# Editing a nanobody against a fungal Pop8-like protein

The target is the ribonucleases P/MRP subunit Pop8-like domain-containing protein from Agaricomycetes.

Target sequence: MPSLKTSYHYIRFSVSPPTSDALKIRKTVQDALMQSFGLVAANTYMDVLWLAEDGSEIVLRVGESDASNVMVAVTTSTSSPRLSVTRESPFLPSLLASNINL

Starting nanobody, numbered sequentially along the chain: DVQLVESGGGLVQPGGSLRLSCAASGRTSSILYMGWFRQAPGKEREFIGAIDWETGDTYYALSEKGRFTISRDNSKNTLYLQMNSLRPEDTAVYYCAAIPLNRATYSLKRYWGQGTLVTVSS

The two are predicted to dock like this:
Amino acid sequence: MPSLKTSYHYIRFSVSPPTSDALKIRKTVQDALMQSFGLVAANTYMDVLWLAEDGSEIVLRVGESDASNVMVAVTTSTSSPRLSVTRESPFLPSLLASNINL
Amino acid sequence: DVQLVESGGGLVQPGGSLRLSCAASGRTSSILYMGWFRQAPGKEREFIGAIDWETGDTYYALSEKGRFTISRDNSKNTLYLQMNSLRPEDTAVYYCAAIPLNRATYSLKRYWGQGTLVTVSS
């Protein structure tokens, strides 16, 4: 049996109010997942790849199969900071072309 | 921090094939993506394709028609571009790029090689 290969998805969020503590943003996402989908979902893999210098935006890497749940959970959450999806893609460089200083 | 050296360019006849290499050195353990771009005289730099350095997943520009294949050799920190069925309009300087992650600052920065010239001429 061939094994399935792990693939990633990348989500760029605006962050309001601006938050420069990546761990706080990560916890906000984990809490949203817990609230929407329960304890197992709170342990969803996520990795912070980029945080804007002013704390207004963040890019997370998640598993491809988890991306929909992460976006749904975050969108329905009322916690602070509030996260809004601005872009998402299976291909990280497409999120970075004009809006991140590369 | 990351250094990239392209090789394998040269003169090739239409319909021919060429394999480009890009050797990465320096802080290579943090590389997330590597990819290929090209720039023909008088034109803007054009994306060809990229590979996720961790997973091996490849991504090609929408304009790419399947003549080029991106691959890697992790043991040599080397990215490859196999170019087949070459045409005169493929004449360009071909550039390698890499995107390492800096986990201390959560920053992403693109690094470029110096390029290798490919000339396709009848």
């Amino acid at each position: 049996m061939p094994s399935l290969k792990t693939s990633y998805h990348y989500i760029r969020f605006s962050v309001s109010p601006p938050t420069s503590d990546a761990l706080k943003i990560r916890k906000t996402v984990q809490d949203a997942l817990m609230q929407s989908f329960g304890l197992v979902a709170a342990n969803t893999y996520m990795d912070v790849l980029w945080l804007a210098e002013d704390g207004s935006e963040i890019v997370l890497r998640v598993g491809e199969s988890d991306a929909s749940n992460v976006m749904v959970a975050v969108t329905t959450s009322t916690s602070s900071p509030r996260l809004s999806v601005t872009r998402e893609s299976p291909f990280l460089p497409s999120l970075l072309a004009s809006n991140i200083n590369l | 921090d990351v250094q990239l050296v392209e090789s394998g360019g040269g003169l090739v006849q239409p319909g021919g094939s060429l394999r480009l290499s890009c050797a990465a050195s320096g802080r290579t353990s943090s590389i997330l993506y590597m990819g290929w771009f090209r720039q023909a005289p008088g034109k803007e730099r054009e994306f060809i394709g990229a590979i996720d350095w961790e997973t091996g997943d490849t991504y090609y520009a929408l304009s790419e028609k399947g003549r080029f294949t991106i691959s890697r050799d992790n043991s040599k920190n080397t990215l490859y571009l196999q170019m087949n069925s070459l045409r005169p309009e493929d004449t360009a300087v071909y550039y390698c790029a890499a995107i390492p992650l800096n986990r201390a600052t959560y920053s992403l920065k693109r690094y470029w090689g110096q390029g290798t010239l490919v000339t396709v001429s009848s």

All structures and binding outcomes here are computed predictions, untested by experiment.

## 1. K109F

Replacing the binder's CDR3 lysine K109 with phenylalanine is predicted to impair binding severely. The lysine only grazes target L102, and the mutant cannot be placed reliably on the target, so contacts do not explain the loss. The starting design remains the parent.

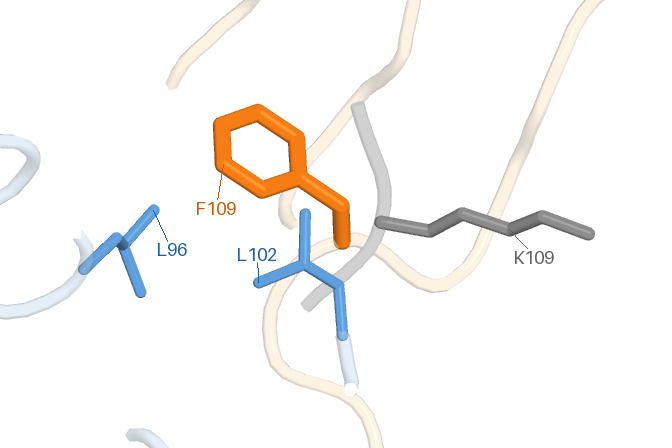
K109F near target L96 and L102, with the old side chain gray, the new one orange and target residues blue. Here and below, any dashes link polar atoms that lie close in one sampled model; some don't hold up in repeat predictions, and the text doesn't count them.

## 2. L101V and S107R

Together, the CDR3 edits L101V and S107R are predicted to improve binding. The smaller valine still rests against target L49, while R107 brushes target L49 and W50, as serine does, and now also E53. Elsewhere, binder L32 gains packing with target L49, and binder E54 loses its packing with target Y8.

A better fit around L49 or a positive charge near E53 could help, but neither edit is tested alone. This mutant becomes the parent.

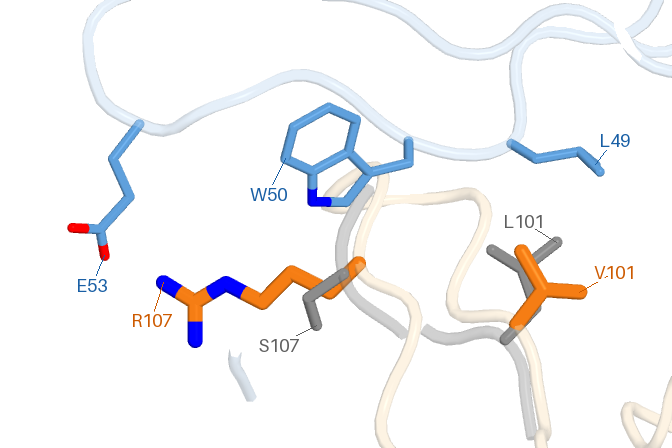
L101V and S107R with target L49, W50 and E53.

## 3. R110I

The modelled interface deteriorates with R110I in CDR3. Arginine lies against target L102, whereas isoleucine finds no lasting contact, and binder E54 loses its hydrogen bond to target Y8. A side chain that branches close to the backbone may be poorly shaped to reach L102. The parent is kept.

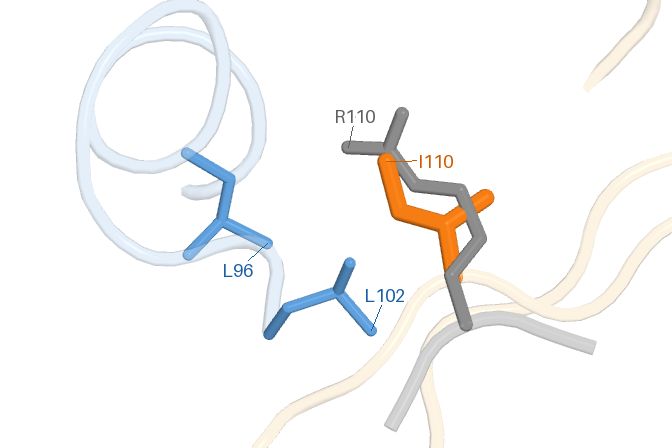
R110I with target L96 and L102.

## 4. V101Y and L108F

The CDR3 pair V101Y and L108F is strongly disfavored by the calculation and is dropped. In the parent, V101 meets target L49, and L108 sits against target W50 and L92. The mutant has no dependable binding geometry. These hydrophobic sites may lack room for aromatic rings, though either edit could be responsible.

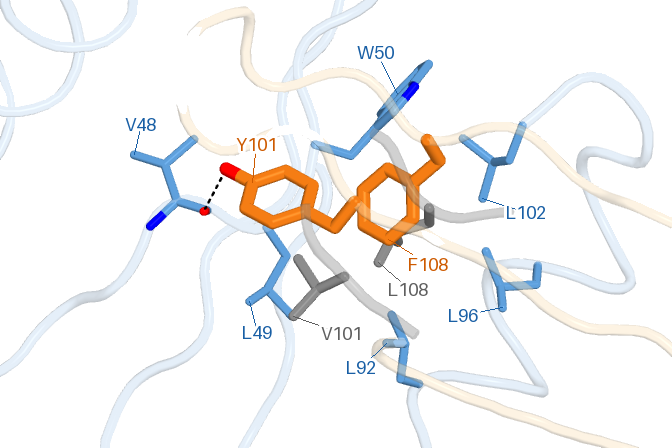
V101Y and L108F among target residues including L49, W50 and L92.

## 5. T55V

T55V in CDR2 leaves predicted binding about the same. Valine, similar in shape to threonine, keeps the contact with target Y8 and adds target T6. Binder R107 gains a salt bridge to target E53, while binder E54 loses its hydrogen bond to Y8. These changes may offset one another, and the parent stays.

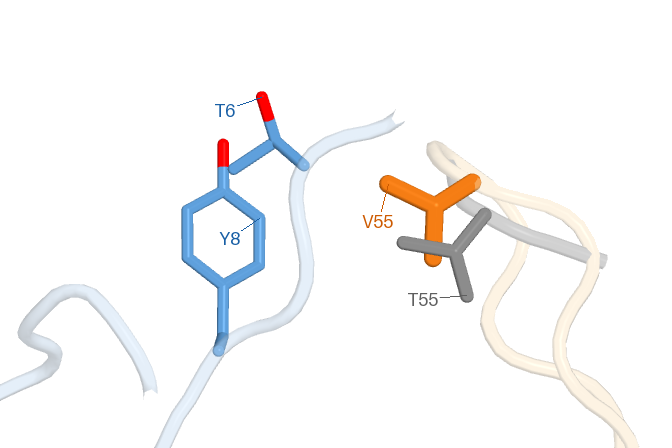
T55V with target T6 and Y8.

## 6. Y33F

Removing a CDR1 hydroxyl with Y33F is predicted to stabilize the complex. Both rings nestle against target Y10, F91, L92 and P93. In the mutant, binder L32 also packs against target L92, and binder E54 regains its packing with target Y8. This largely nonpolar patch plausibly prefers a ring with no polar group to bury. The edit is carried forward.

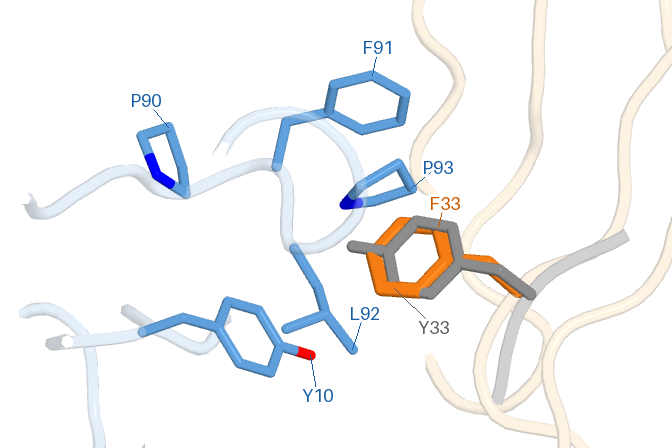
Y33F with target Y10, F91, L92 and P93.

## 7. P100T

The CDR3 mutant P100T is predicted to bind better and becomes the parent. Neither residue touches the target consistently. Binder Y59 gains packing with target P90, while binder L32 loosens from target L49 and L92. The contacts offer no clear explanation, although removing proline's backbone constraint may let the loop settle differently.

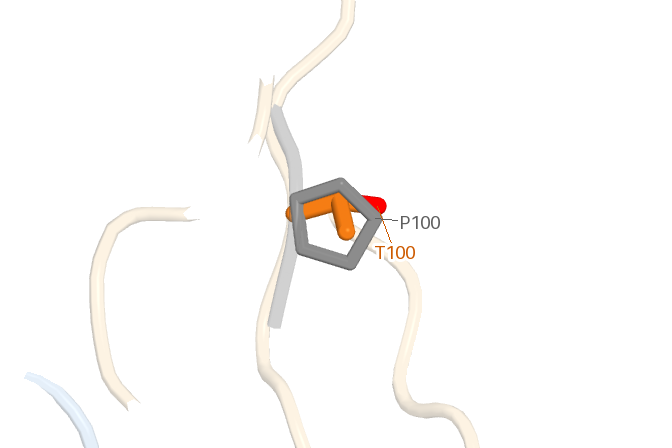
P100T, with no target residue near enough to be drawn.

## 8. E54D

Shortening a CDR2 acid with E54D makes little difference to predicted binding. Aspartate preserves both the hydrogen bond and the packing with target Y8 but gives up the salt bridge to target R61, which suggests that this bridge adds little. The parent keeps E54.

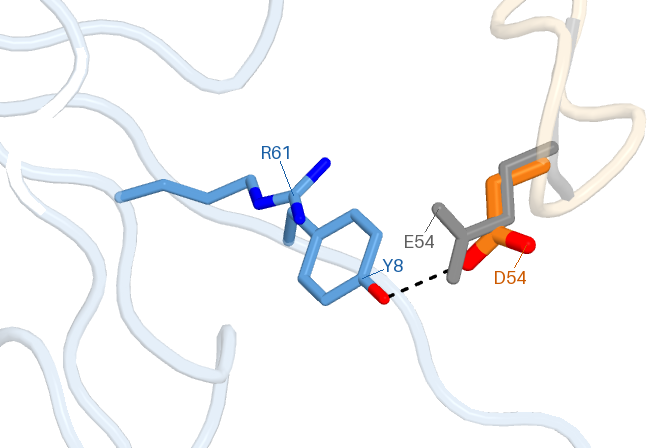
E54D with target Y8 and R61.

## 9. A50F

A50F in CDR2 is predicted to destabilize the complex and is not adopted. Alanine touches target F91. Phenylalanine reaches both F91 and P93, and binder R103 adds packing against target D47. The extra contacts do not account for the outcome, but the large ring may crowd a patch where binder F33, F47 and Y59 already gather.

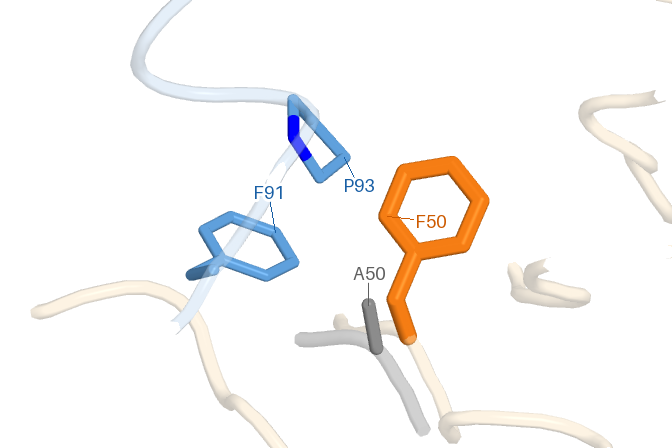
A50F with target F91 and P93.

## 10. L32I and R103Q

Combining L32I in CDR1 with R103Q in CDR3 is predicted to impair binding. Isoleucine packs against target L92, which leucine only skims. Glutamine removes a positive charge from beside target R61, but replaces the salt bridge to target D47 with a hydrogen bond. Losing that charge pair may outweigh the gains, although the two edits cannot be separated. Neither is kept.

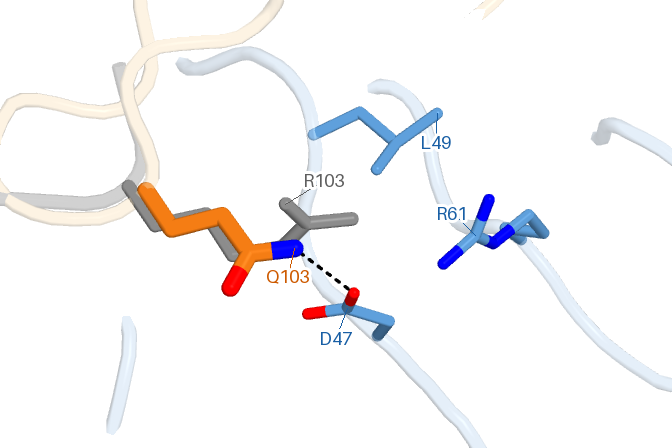
R103Q with target D47, L49 and R61.

## 11. Y59L

With Y59L in CDR2, the nanobody is predicted to bind worse. Tyrosine lies against target P90 and F91 and hydrogen-bonds to the P90 backbone, whereas leucine retains only the F91 contact. Binder framework residue F47 also loses F91. Binder D57 gains packing with target T6 and exchanges its hydrogen bond to target S7 for one to that residue's backbone.

Tyrosine probably suits this target loop by supplying both a broad ring and a hydrogen-bond donor. It stays in the parent.

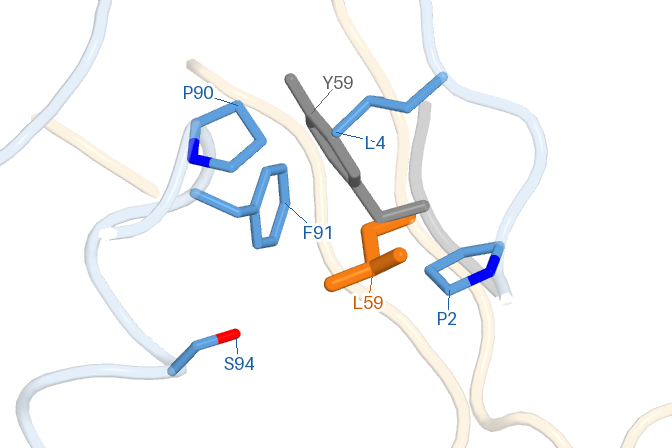
Y59L among target residues including P90, F91 and S94.

## 12. A50V

The modelled interface deteriorates sharply with A50V in CDR2, so alanine is retained. Despite its greater size, valine makes only glancing contact with target F91. Binder F47 loses F91, and binder Y59 loses both its packing and its hydrogen bond with target P90. Since valine fares worse than phenylalanine, branching next to the backbone may be especially disruptive here.

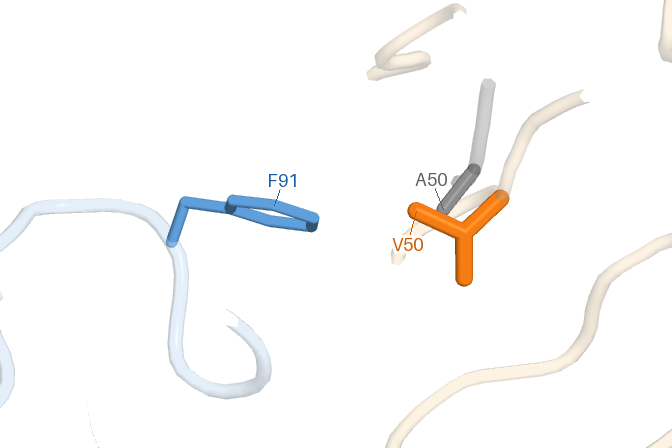
A50V with target F91.

## 13. R110L

Predicted binding is essentially unchanged by R110L in CDR3, and the parent stands. Leucine packs against target L102, as arginine does. Set beside the disfavored isoleucine, which loses this contact, the result suggests that reaching L102 matters more than carrying a positive charge.

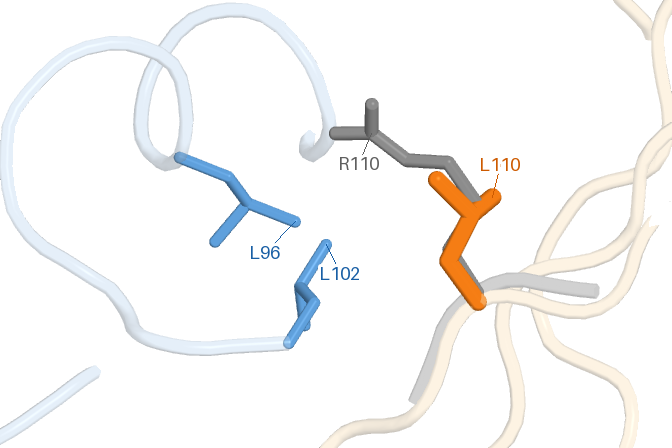
R110L with target L96 and L102.

## 14. F33L

F33L in CDR1 is predicted to destabilize the complex greatly and is discarded. Leucine holds on to target L92 and P93 but loses Y10 and F91, and the nanobody shifts on the target. Binder F47 and A50 both leave F91, and binder E54 loses its hydrogen bond to target Y8, although binder Y59 picks up P93. The aromatic ring appears to anchor the surrounding interface.

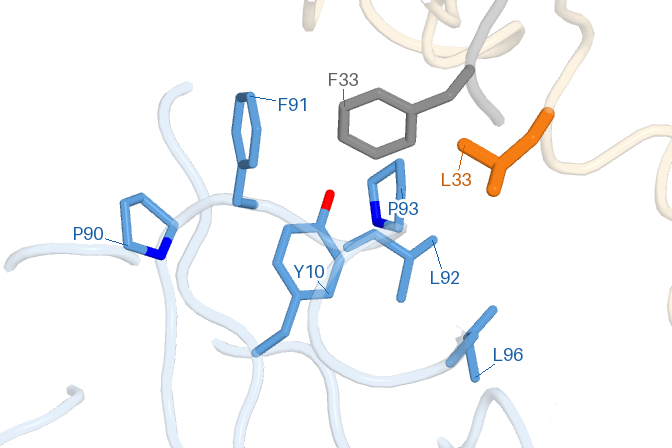
F33L among target residues including Y10, F91, L92 and P93.

## 15. D57N

The calculation neither favors nor disfavors D57N in CDR2. Neutral asparagine keeps the hydrogen bond to target S7 and forfeits the salt bridge to target K5, so the charge seems dispensable beside this target loop. The parent retains D57.

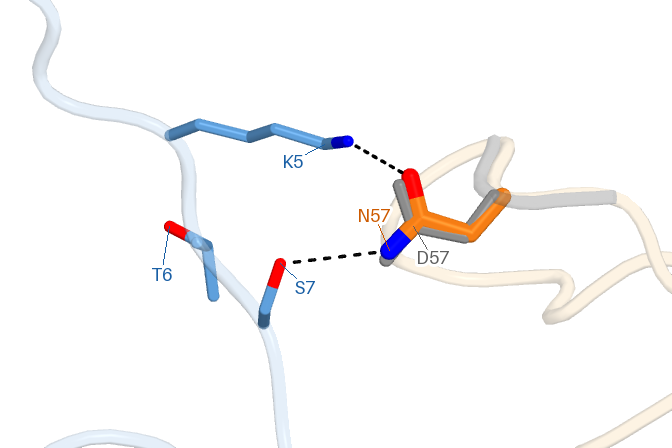
D57N with target K5, T6 and S7.

## 16. L32W

The CDR1 mutant L32W is predicted to bind far worse and is set aside. Leucine makes light contact with target L49, R61 and L92, while the tryptophan mutant yields no trustworthy placement. The bulky indole may not fit, since a lightly touching side chain does not necessarily have free space around it.

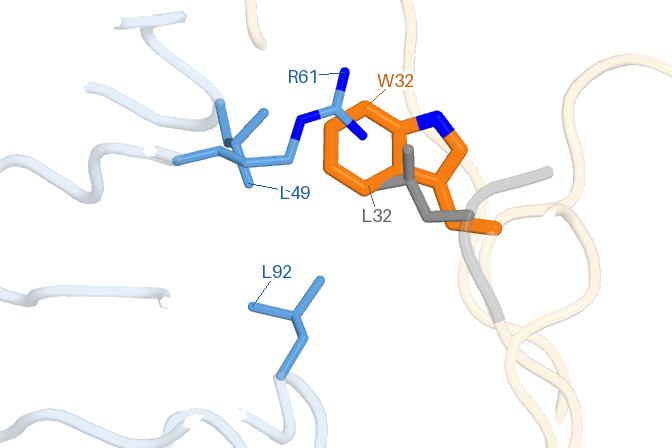
L32W with target L49, R61 and L92.

## 17. E54V and R107Y

Pairing E54V in CDR2 with R107Y in CDR3 is disfavored by the calculation. Valine still packs against target Y8 but can form neither the hydrogen bond to it nor the salt bridge to target R61. Tyrosine keeps arginine's faint contacts with target L49 and W50 and loses those with L51 and E53. Binder Y59 also stops packing against target P90. Lost polar interactions could explain the decline, but neither edit is isolated, and the parent is kept.

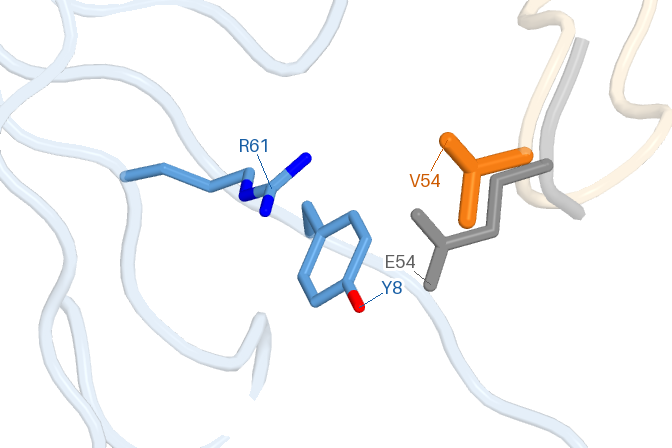
E54V with target Y8 and R61.

## The final design and what this target wants

The best design carries Y33F, P100T, L101V and S107R. It is predicted to bind far better than the starting nanobody, and its interface is modelled with confidence.

Final sequence: DVQLVESGGGLVQPGGSLRLSCAASGRTSSILFMGWFRQAPGKEREFIGAIDWETGDTYYALSEKGRFTISRDNSKNTLYLQMNSLRPEDTAVYYCAAITVNRATYRLKRYWGQGTLVTVSS

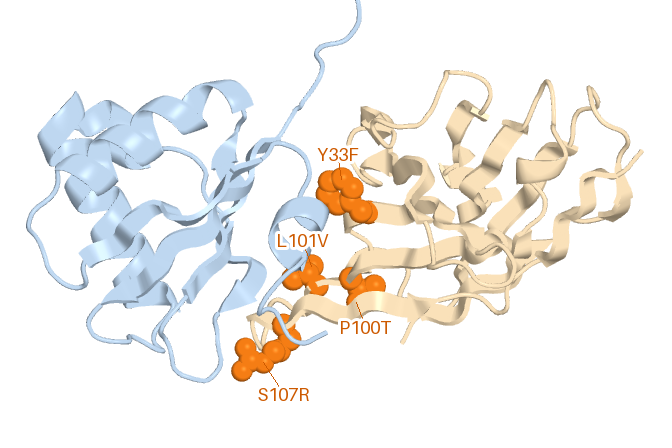
The final complex, with the target pale blue, the binder pale orange and side chains that differ from the start as orange spheres.

The predictions favor an aromatic cluster around target P90 to P93. Binder position 33 does best with phenylalanine, F47 contributes from the framework, and Y59 adds a hydrogen bond to the target backbone. Among these rings, position 50 does best as a small alanine.

In CDR3, the favored design covers the target strand from V48 to L51 with V101, Y106 and L108, and Y106 also bonds backbone to backbone with L51. Binder I99 meets target P93 and L96. Threonine is preferred to proline at 100, and either arginine or leucine at 110 reaches target L102.

Polar contacts complete the modelled interface, linking binder D52, E54, D57 and R103 to target Y10, Y8, S7 and D47, respectively. The salt bridges from 54 and 57 each appear optional, while the one from R103 may be worth keeping.

The predictions argue against leucine at 33 or 59, larger residues at 50, tryptophan at 32, phenylalanine at 109, isoleucine at 110, and aromatic rings introduced together at 101 and 108. Against this target, they favor a close fit over added hydrophobic bulk.